# Side-chain replacements in a minibinder against a GRAM domain-containing protein

The target is a GRAM domain-containing protein from Alteromonadales.

Target sequence: MSENILQSSKATLQRGAIHADGQLTVTATDVTFVPFNQQFGLGPYSFSRGSIANACASTAKAGGLLPISTDAIKISLDDGEVYEFILANTAQWLQTLNS

Starting binder sequence: SLRKIKRAYRKMIKVVEKVIFAVEYGGLSLKKRRKLLKAFKKVMYKLIKENPDLPDFVKMYIYNRVDAILQNADDIDKVLFILERMEQYFKARA

Co-folded model of the target and the binder:
């Protein structure tokens, strides 16, 4: 229960056809996304920080449209899975994820 | 038609902006906020009904976010986050 939360914020997950608002949390060991709406099967998602191959800034395109001043991070896992999160303070998130 | 759908998005933007303003600056009690958000649901669902040609993924997006807002009505920050993302979503399509 007393997990060491390094950073947590509201985010929008984009992953293929999945587009969900929720809470993104990073601890020493895991990244977890919990959707605000529990009824649509759009999460939760969790993965080990050790499985992250790359985390970088990206520009989100909601539904194939141009971004509107909203920055994102893209997290690529060793297994080829990619998660894109639209969120505030992307530089801080990347510092945390790459620490 | 595409023109009618884009007009629907503009109406949705206006509704969302009014609700954001009321939630953020209206000084609403929790009871009044829930009443406002239930009215928001009714307006958004009416706009869906009036625009059957909206893509199904847009309708599902709206259902999902309206439901999330009502489930989290006691958390102003979550409500505002969802509403602001809805505003961005519709603006990108209008």
């Amino acid at each position: 229960m007393s997990e060491n939360i390094l950073q947590s914020s509201k985010a929008t997950l984009q992953r293929g056809a999945i587009h969900a608002d929720g809470q993104l949390t990073v601890t020493a060991t895991d990244v977890t996304f919990v959707p605000f709406n529990q009824q649509f099967g759009l999460g939760p998602y969790s993965f080990s920080r050790g499985s992250i191959a790359n985390a970088c800034a990206s520009t989100a395109k909601a539904g194939g449209l141009l971004p509107i001043s909203t920055d994102a991070i893209k997290i690529s896992l060793d297994d080829g899975e990619v998660y894109e999160f639209i969120l505030a303070n992307t530089a801080q998130w990347l510092q945390t994820l790459n620490s | 038609s595409l023109r009618k759908i884009k007009r629907a998005y503009r109406k949705m933007i206006k509704v969302v902006e009014k609700v954001i303003f009321a939630v953020e600056y209206g000084g609403l009690s929790l009871k009044k906020r829930r009443k406002l958000l239930k009215a928001f649901k009714k307006v958004m669902y009416k706009l869906i009904k009036e625009n059957p040609d909206l893509p199904d993924f847009v309708k599902m997006y709206i259902y999902n976010r309206v439901d999330a807002i009502l489930q989290n009505a006691d958390d102003i920050d979550k409500v505002l986050f969802i509403l602001e993302r809805m505003e961005q979503y519709f603006k990108a399509r209008a």

Every structure and change in binding described here is computed, not measured.

## Trial 1: Phe81→Glu

Phe81→Glu, in the binder's fourth helix, is predicted to destabilize the complex. An aromatic ring gives way to a negative charge, but neither version docks in a dependable position, so no contact can be blamed. The starting design remains the reference, the best design so far, on which each trial builds and against which it is judged.

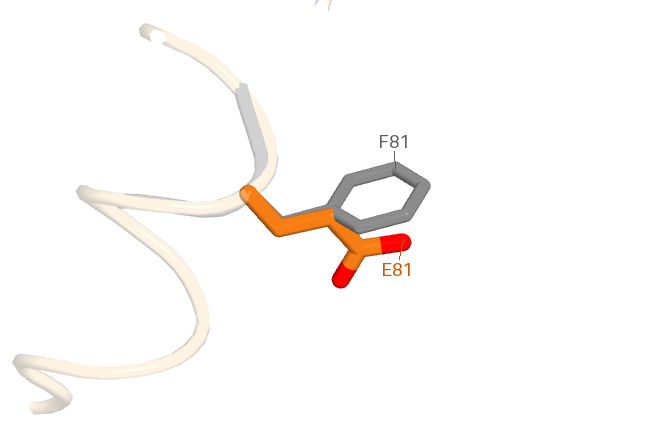
Binder Phe81→Glu, with the old binder overlaid on the new pose: the old side chain is gray, the new one orange, and target residues, blue in close-ups, are too distant to appear. Only one of the repeated predictions is pictured each time, with dashes for its possible hydrogen bonds; the text goes by what most predictions agree on, which may be fewer bonds.

## Trial 2: Asn64→Leu

In the binder's third helix, Asn64→Leu is also predicted to destabilize the complex. Leucine is similar in size but cannot make the amide's hydrogen bonds. With the binder's placement unsettled, that loss is only a possible explanation.

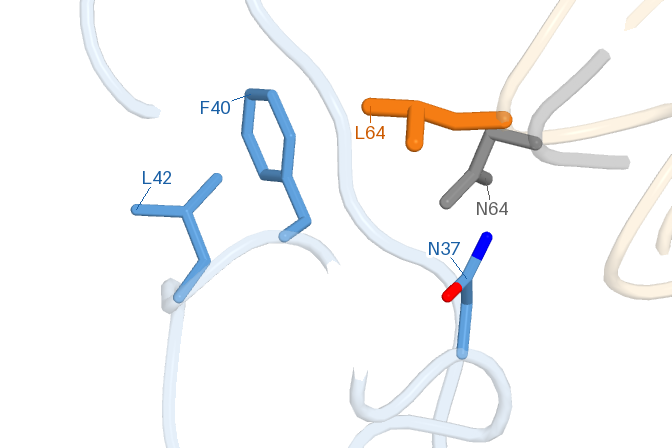
Binder Asn64→Leu with target Asn37, Phe40 and Leu42.

## Trial 3: Ile82→Lys

The prediction for Ile82→Lys is a less stable complex. This puts a flexible, charged side chain at a hydrophobic position in the binder's fourth helix, though what it faces on the target is uncertain.

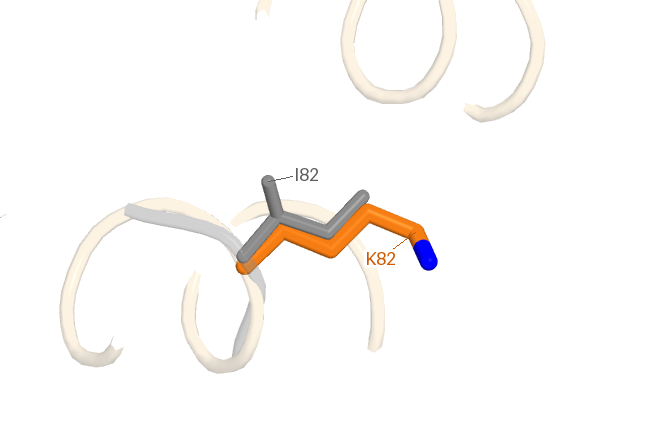
Binder Ile82→Lys, old binder overlaid on the new pose, with no target residue in range.

## Trial 4: Ala92→Ile

Ala92→Ile, near the end of the binder's fourth helix, leaves predicted stability about the same. The extra hydrophobic bulk brings no well-defined docking, and the reference keeps alanine.

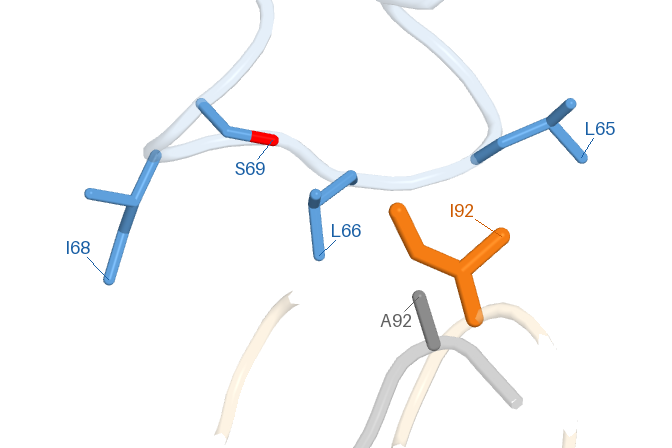
Binder Ala92→Ile with target Leu65, Leu66, Ile68 and Ser69.

## Trial 5: Arg65→Tyr and Ile82→Trp

Together, Arg65→Tyr and Ile82→Trp are predicted to destabilize the complex. The binder's third and fourth helices each gain an aromatic side chain, and a positive charge disappears. The two effects cannot be separated, and the geometry remains unreliable.

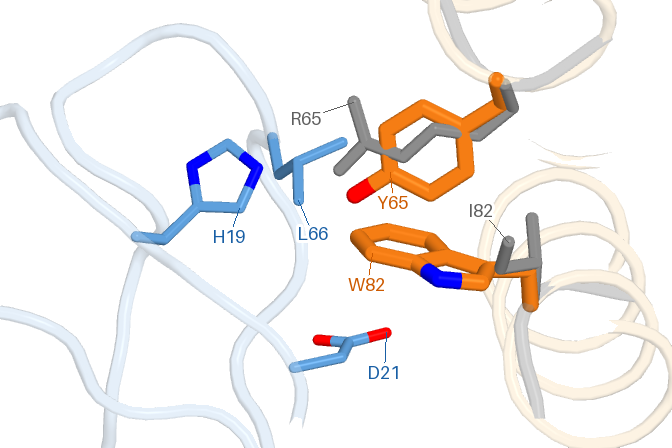
Binder Arg65→Tyr and Ile82→Trp, old binder overlaid on the new pose, with target His19, Asp21 and Leu66.

## Trial 6: Asp77→Asn

Asp77→Asn, in the binder's fourth helix, destabilizes the modelled complex. The replacement preserves shape while removing a negative charge, so the charge may matter, although no trustworthy contacts show how.

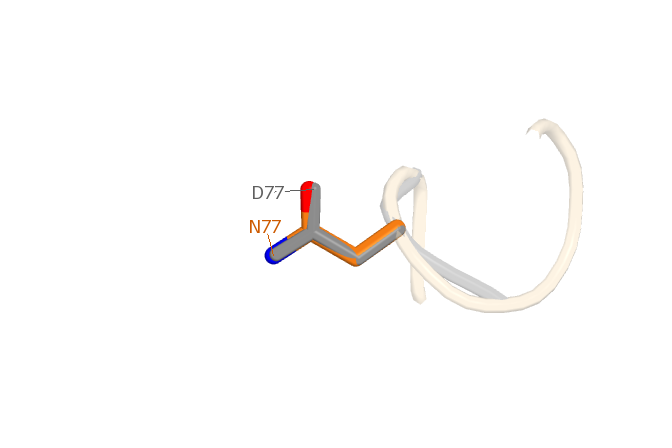
Binder Asp77→Asn, old binder overlaid on the new pose, with no target residue nearby.

## Trial 7: Arg85→Asp

Destabilization is also predicted for Arg85→Asp. This side chain on the binder's fourth helix becomes shorter and reverses its charge. Either change could be responsible, as the docking is still unresolved.

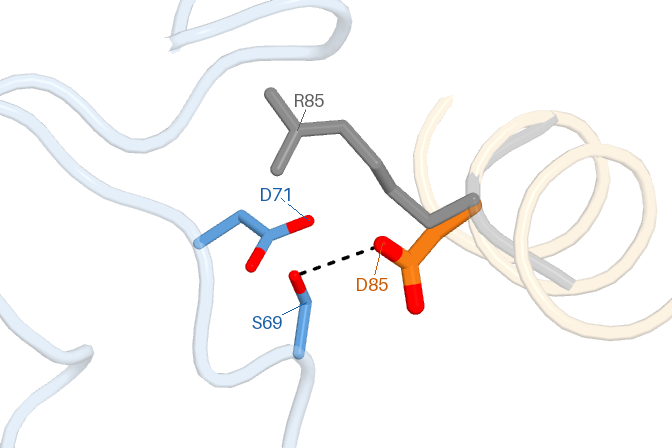
Binder Arg85→Asp, old binder overlaid on the new pose, with target Ser69 and Asp71.

## Trial 8: Met60→Tyr

With Met60→Tyr in the binder's third helix, predicted stability is essentially unchanged. Another large side chain seems tolerable here, but it does not settle the binder's position and is not carried forward.

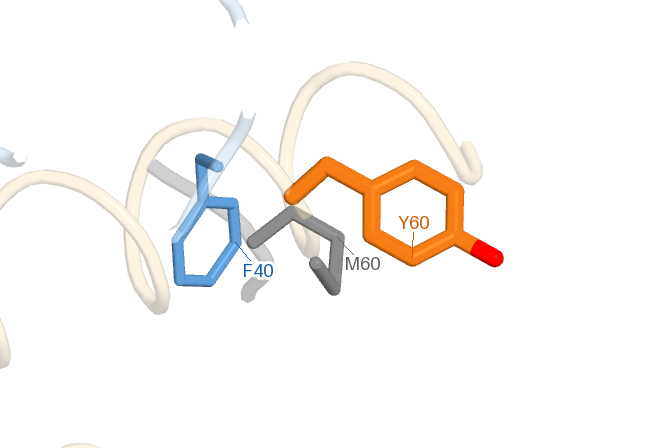
Binder Met60→Tyr with target Phe40.

## Trial 9: Phe81→Asn and Arg93→Gln

Combining Phe81→Asn with Arg93→Gln is expected to destabilize the complex. Neutral amides replace a ring and a positive charge on the binder's fourth helix. No dependable interface emerges, and this trial alone cannot divide the blame.

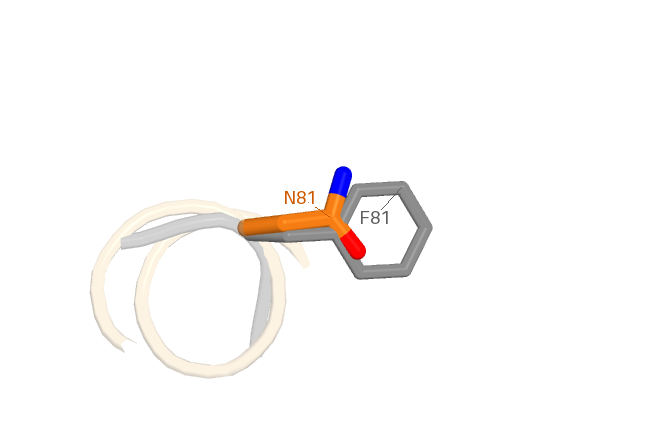
Binder Phe81→Asn, old binder overlaid on the new pose, with no target residue close enough to draw.

## Trial 10: Gln71→Asp

Gln71→Asp, in the binder's third helix, lowers the predicted stability of the complex. Aspartate is shorter, carries a charge and lacks glutamine's hydrogen-bond donor. The structures are too uncertain to say which difference counts.

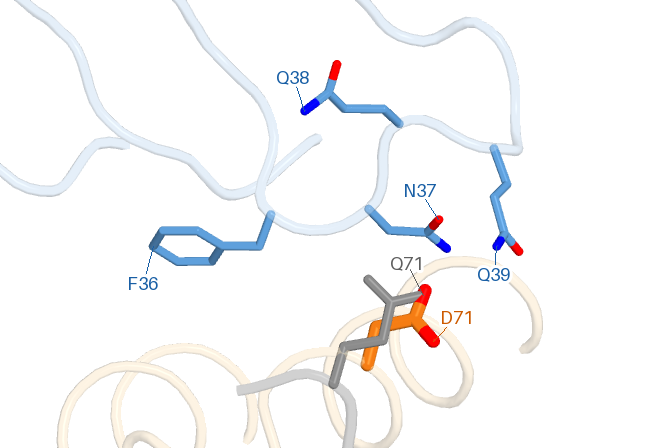
Binder Gln71→Asp with target Phe36, Asn37, Gln38 and Gln39.

## Trial 11: Asn64→Tyr and Lys78→Gln

The pair Asn64→Tyr and Lys78→Gln is predicted to be destabilizing. The binder's third helix gains a bulky ring while its fourth loses a charge. Trial 2 makes the loss of Asn64 a plausible cause, but neither replacement is isolated and the binding mode stays unclear.

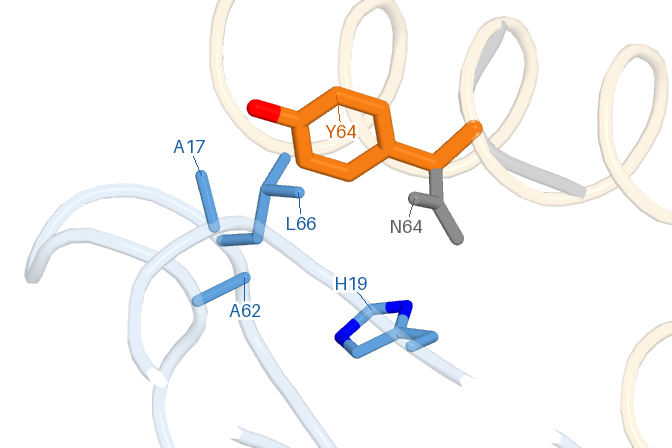
Binder Asn64→Tyr, old binder overlaid on the new pose, with target Ala17, His19, Ala62 and Leu66.

## Trial 12: Phe81→Asn

On its own, Phe81→Asn is predicted to destabilize the complex, so it may account for the outcome of trial 9. Both a charged and a neutral polar residue now fare worse at binder position 81. This suggests a preference for a hydrophobic or aromatic side chain, even without reliable contacts.

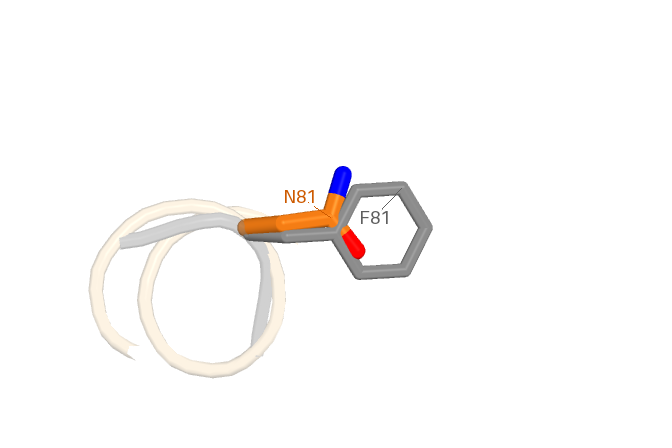
Binder Phe81→Asn, old binder overlaid on the new pose, with no target residue within reach.

## Trial 13: Met60→Ser

Met60→Ser destabilizes the computed complex. The docking is again ambiguous, but since tyrosine is tolerated and small, polar serine is not, binder position 60 probably needs bulk or nonpolar surface. The starting design is still the reference.

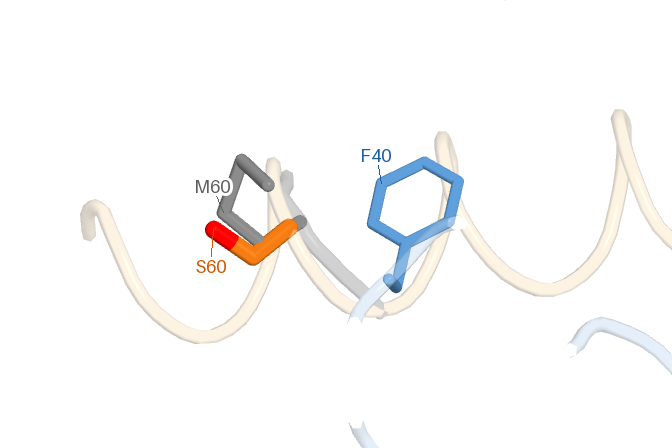
Binder Met60→Ser with target Phe40.

## Trial 14: Arg65→Lys

Arg65→Lys, in the binder's third helix, is predicted to stabilize the complex, and this variant becomes the reference. The binder now takes a well-defined position, with its Lys65 forming a salt bridge to Asp21 on a target strand.

Both side chains are positive, so charge alone cannot explain the gain. Lysine's compact ammonium tip may fit here more easily than arginine's broad guanidinium group, though there is no reliable arginine geometry for comparison.

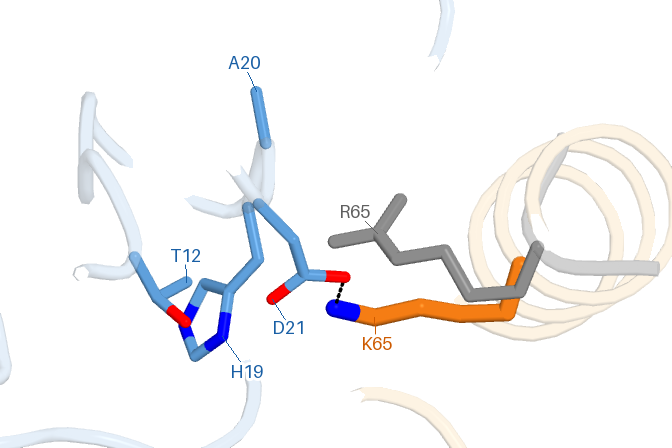
Binder Arg65→Lys with target Thr12, His19, Ala20 and Asp21.

## Trial 15: Asp67→Gln

A large stabilization is predicted for Asp67→Gln, also in the binder's third helix. The aspartate hydrogen-bonds to target Asn37 and rests against target Phe40, both in a loop. Glutamine keeps only the hydrogen bond.

The gains appear nearby. Binder Met60 now lies against target Phe40, and binder Asn64 hydrogen-bonds to target Asn37 and the backbone of target His19, while binder Gln71 loses its hydrogen bond to target Gln39. Removing a charge beside the aromatic ring and lengthening the side chain may let the helix seat better. A replacement can thus matter through its neighbors' contacts. Gln67 joins Lys65 in the reference.

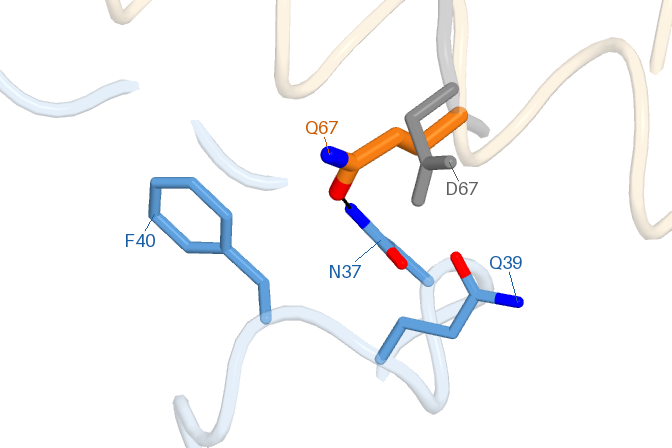
Binder Asp67→Gln with target Asn37, Gln39 and Phe40.

## Trial 16: Lys78→Val and Ile82→Val

Lys78→Val and Ile82→Val, both in the binder's fourth helix, are together predicted to destabilize the complex. Binder position 78 touches target Phe36 before and after. Binder Ile82 reaches target Asp21 and Phe36, whereas the shorter valine reaches only Asp21.

Elsewhere, binder Gln67 loses its hydrogen bond to target Asn37, and binder Gln71 no longer packs against target Gln38. Shortening residue 82 may loosen the fit along this target loop, but the pair does not prove it. The reference is unchanged.

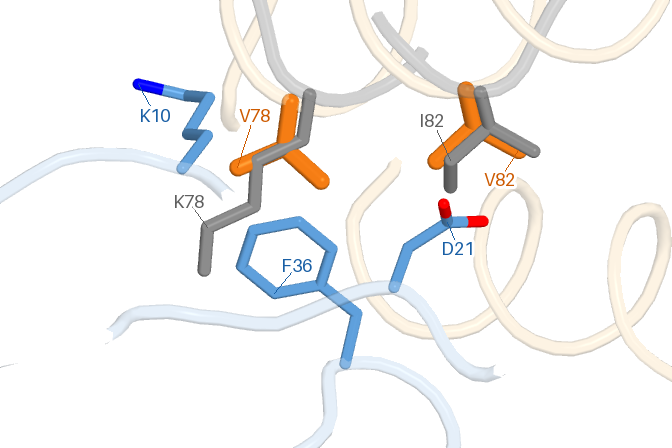
Binder Ile82→Val and Lys78→Val with target Lys10, Asp21 and Phe36.

## Trial 17: Lys78→Val and Arg93→Leu

Pairing Lys78→Val with Arg93→Leu is predicted to stabilize the complex. Binder Val78 keeps the contact with target Phe36 and adds one with target Lys10, perhaps because two positive charges no longer repel.

At the helix's other end, binder Arg93 touches target Ala62 and Leu66 and hydrogen-bonds to the Ala62 backbone. Leucine retains only the packing against Ala62, but binder Tyr89 and Ala92 both gain contact with target Ile68. A nonpolar helix end may suit this hydrophobic loop. Binder Gln71 again loses its packing against target Gln38.

Neither replacement can take sole credit, although the result adds to the suspicion against Ile82→Val in trial 16. Both Val78 and Leu93 enter the reference.

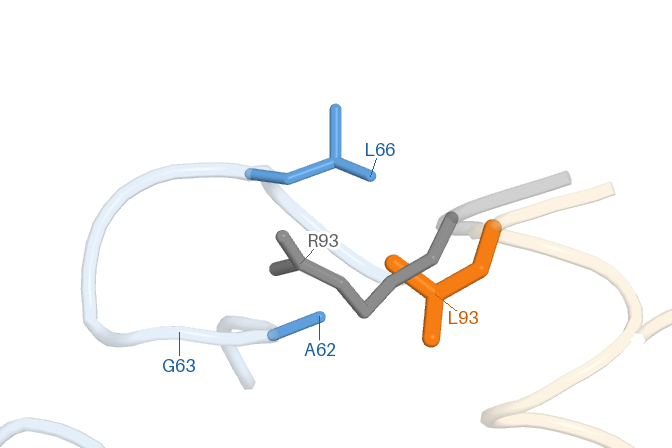
Binder Arg93→Leu with target Ala62, Gly63 and Leu66.

## Trial 18: Ile82→Tyr

Ile82→Tyr is predicted to destabilize the complex severely. Tyrosine touches target Asp21, as isoleucine does, but the binder shifts. Its Ala68 and Gln71 lose their packing against target Asn37, and Gln71 loses a hydrogen bond to the backbone of target Gln38. The ring is probably too large for this space and levers the third helix away from the loop. Isoleucine stays.

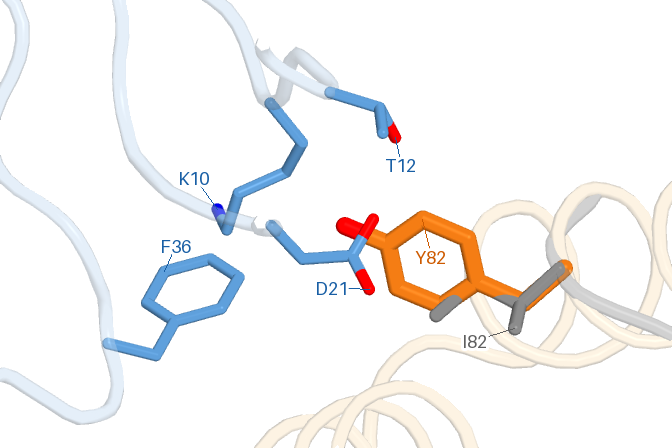
Binder Ile82→Tyr, old binder overlaid on the new pose, with target Lys10, Thr12, Asp21 and Phe36.

## The resulting design

The best design comes from trial 17 and carries Arg65→Lys, Asp67→Gln, Lys78→Val and Arg93→Leu. Its interface is modelled with confidence, and its complex is predicted to be far more stable than the starting one.

Final binder sequence: SLRKIKRAYRKMIKVVEKVIFAVEYGGLSLKKRRKLLKAFKKVMYKLIKENPDLPDFVKMYIYNKVQAILQNADDIDVVLFILERMEQYFKALA

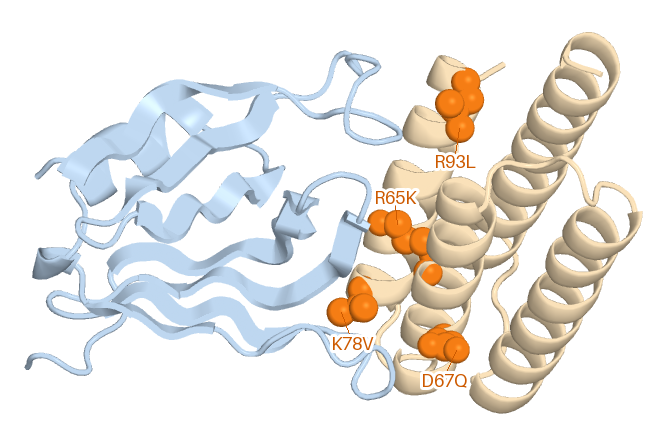
The whole final complex, with the target pale blue, the binder pale orange and side chains that differ from the start as orange spheres.

## What this target wants from a binder

On the binder's third helix, the predictions favor lysine at 65 to pair with target Asp21, and neutral amides at 64, 67 and 71 to hydrogen-bond with target Asn37. Binder position 60 suits a sizeable side chain, such as methionine, against target Phe40.

On the fourth helix, they favor mostly hydrophobic residues: valine at 78 against target Lys10 and Phe36, phenylalanine at 81 across target Lys10, Ala11 and Asp21, and isoleucine at 82, where every variant with another residue fares worse. Binder Tyr89, Ala92 and Leu93 cover target Ala62 and Ile68, while binder Arg85 hydrogen-bonds to target Thr12 and the backbone of target Ile86. The binder's Val78 and Leu93 are supported only as a pair.

The predictions disfavor aspartate at binder positions 67, 71 and 85, glutamate or asparagine at 81, serine at 60, leucine at 64, and lysine or especially tyrosine at 82. They also favor keeping binder Asp77, for reasons the contacts do not reveal.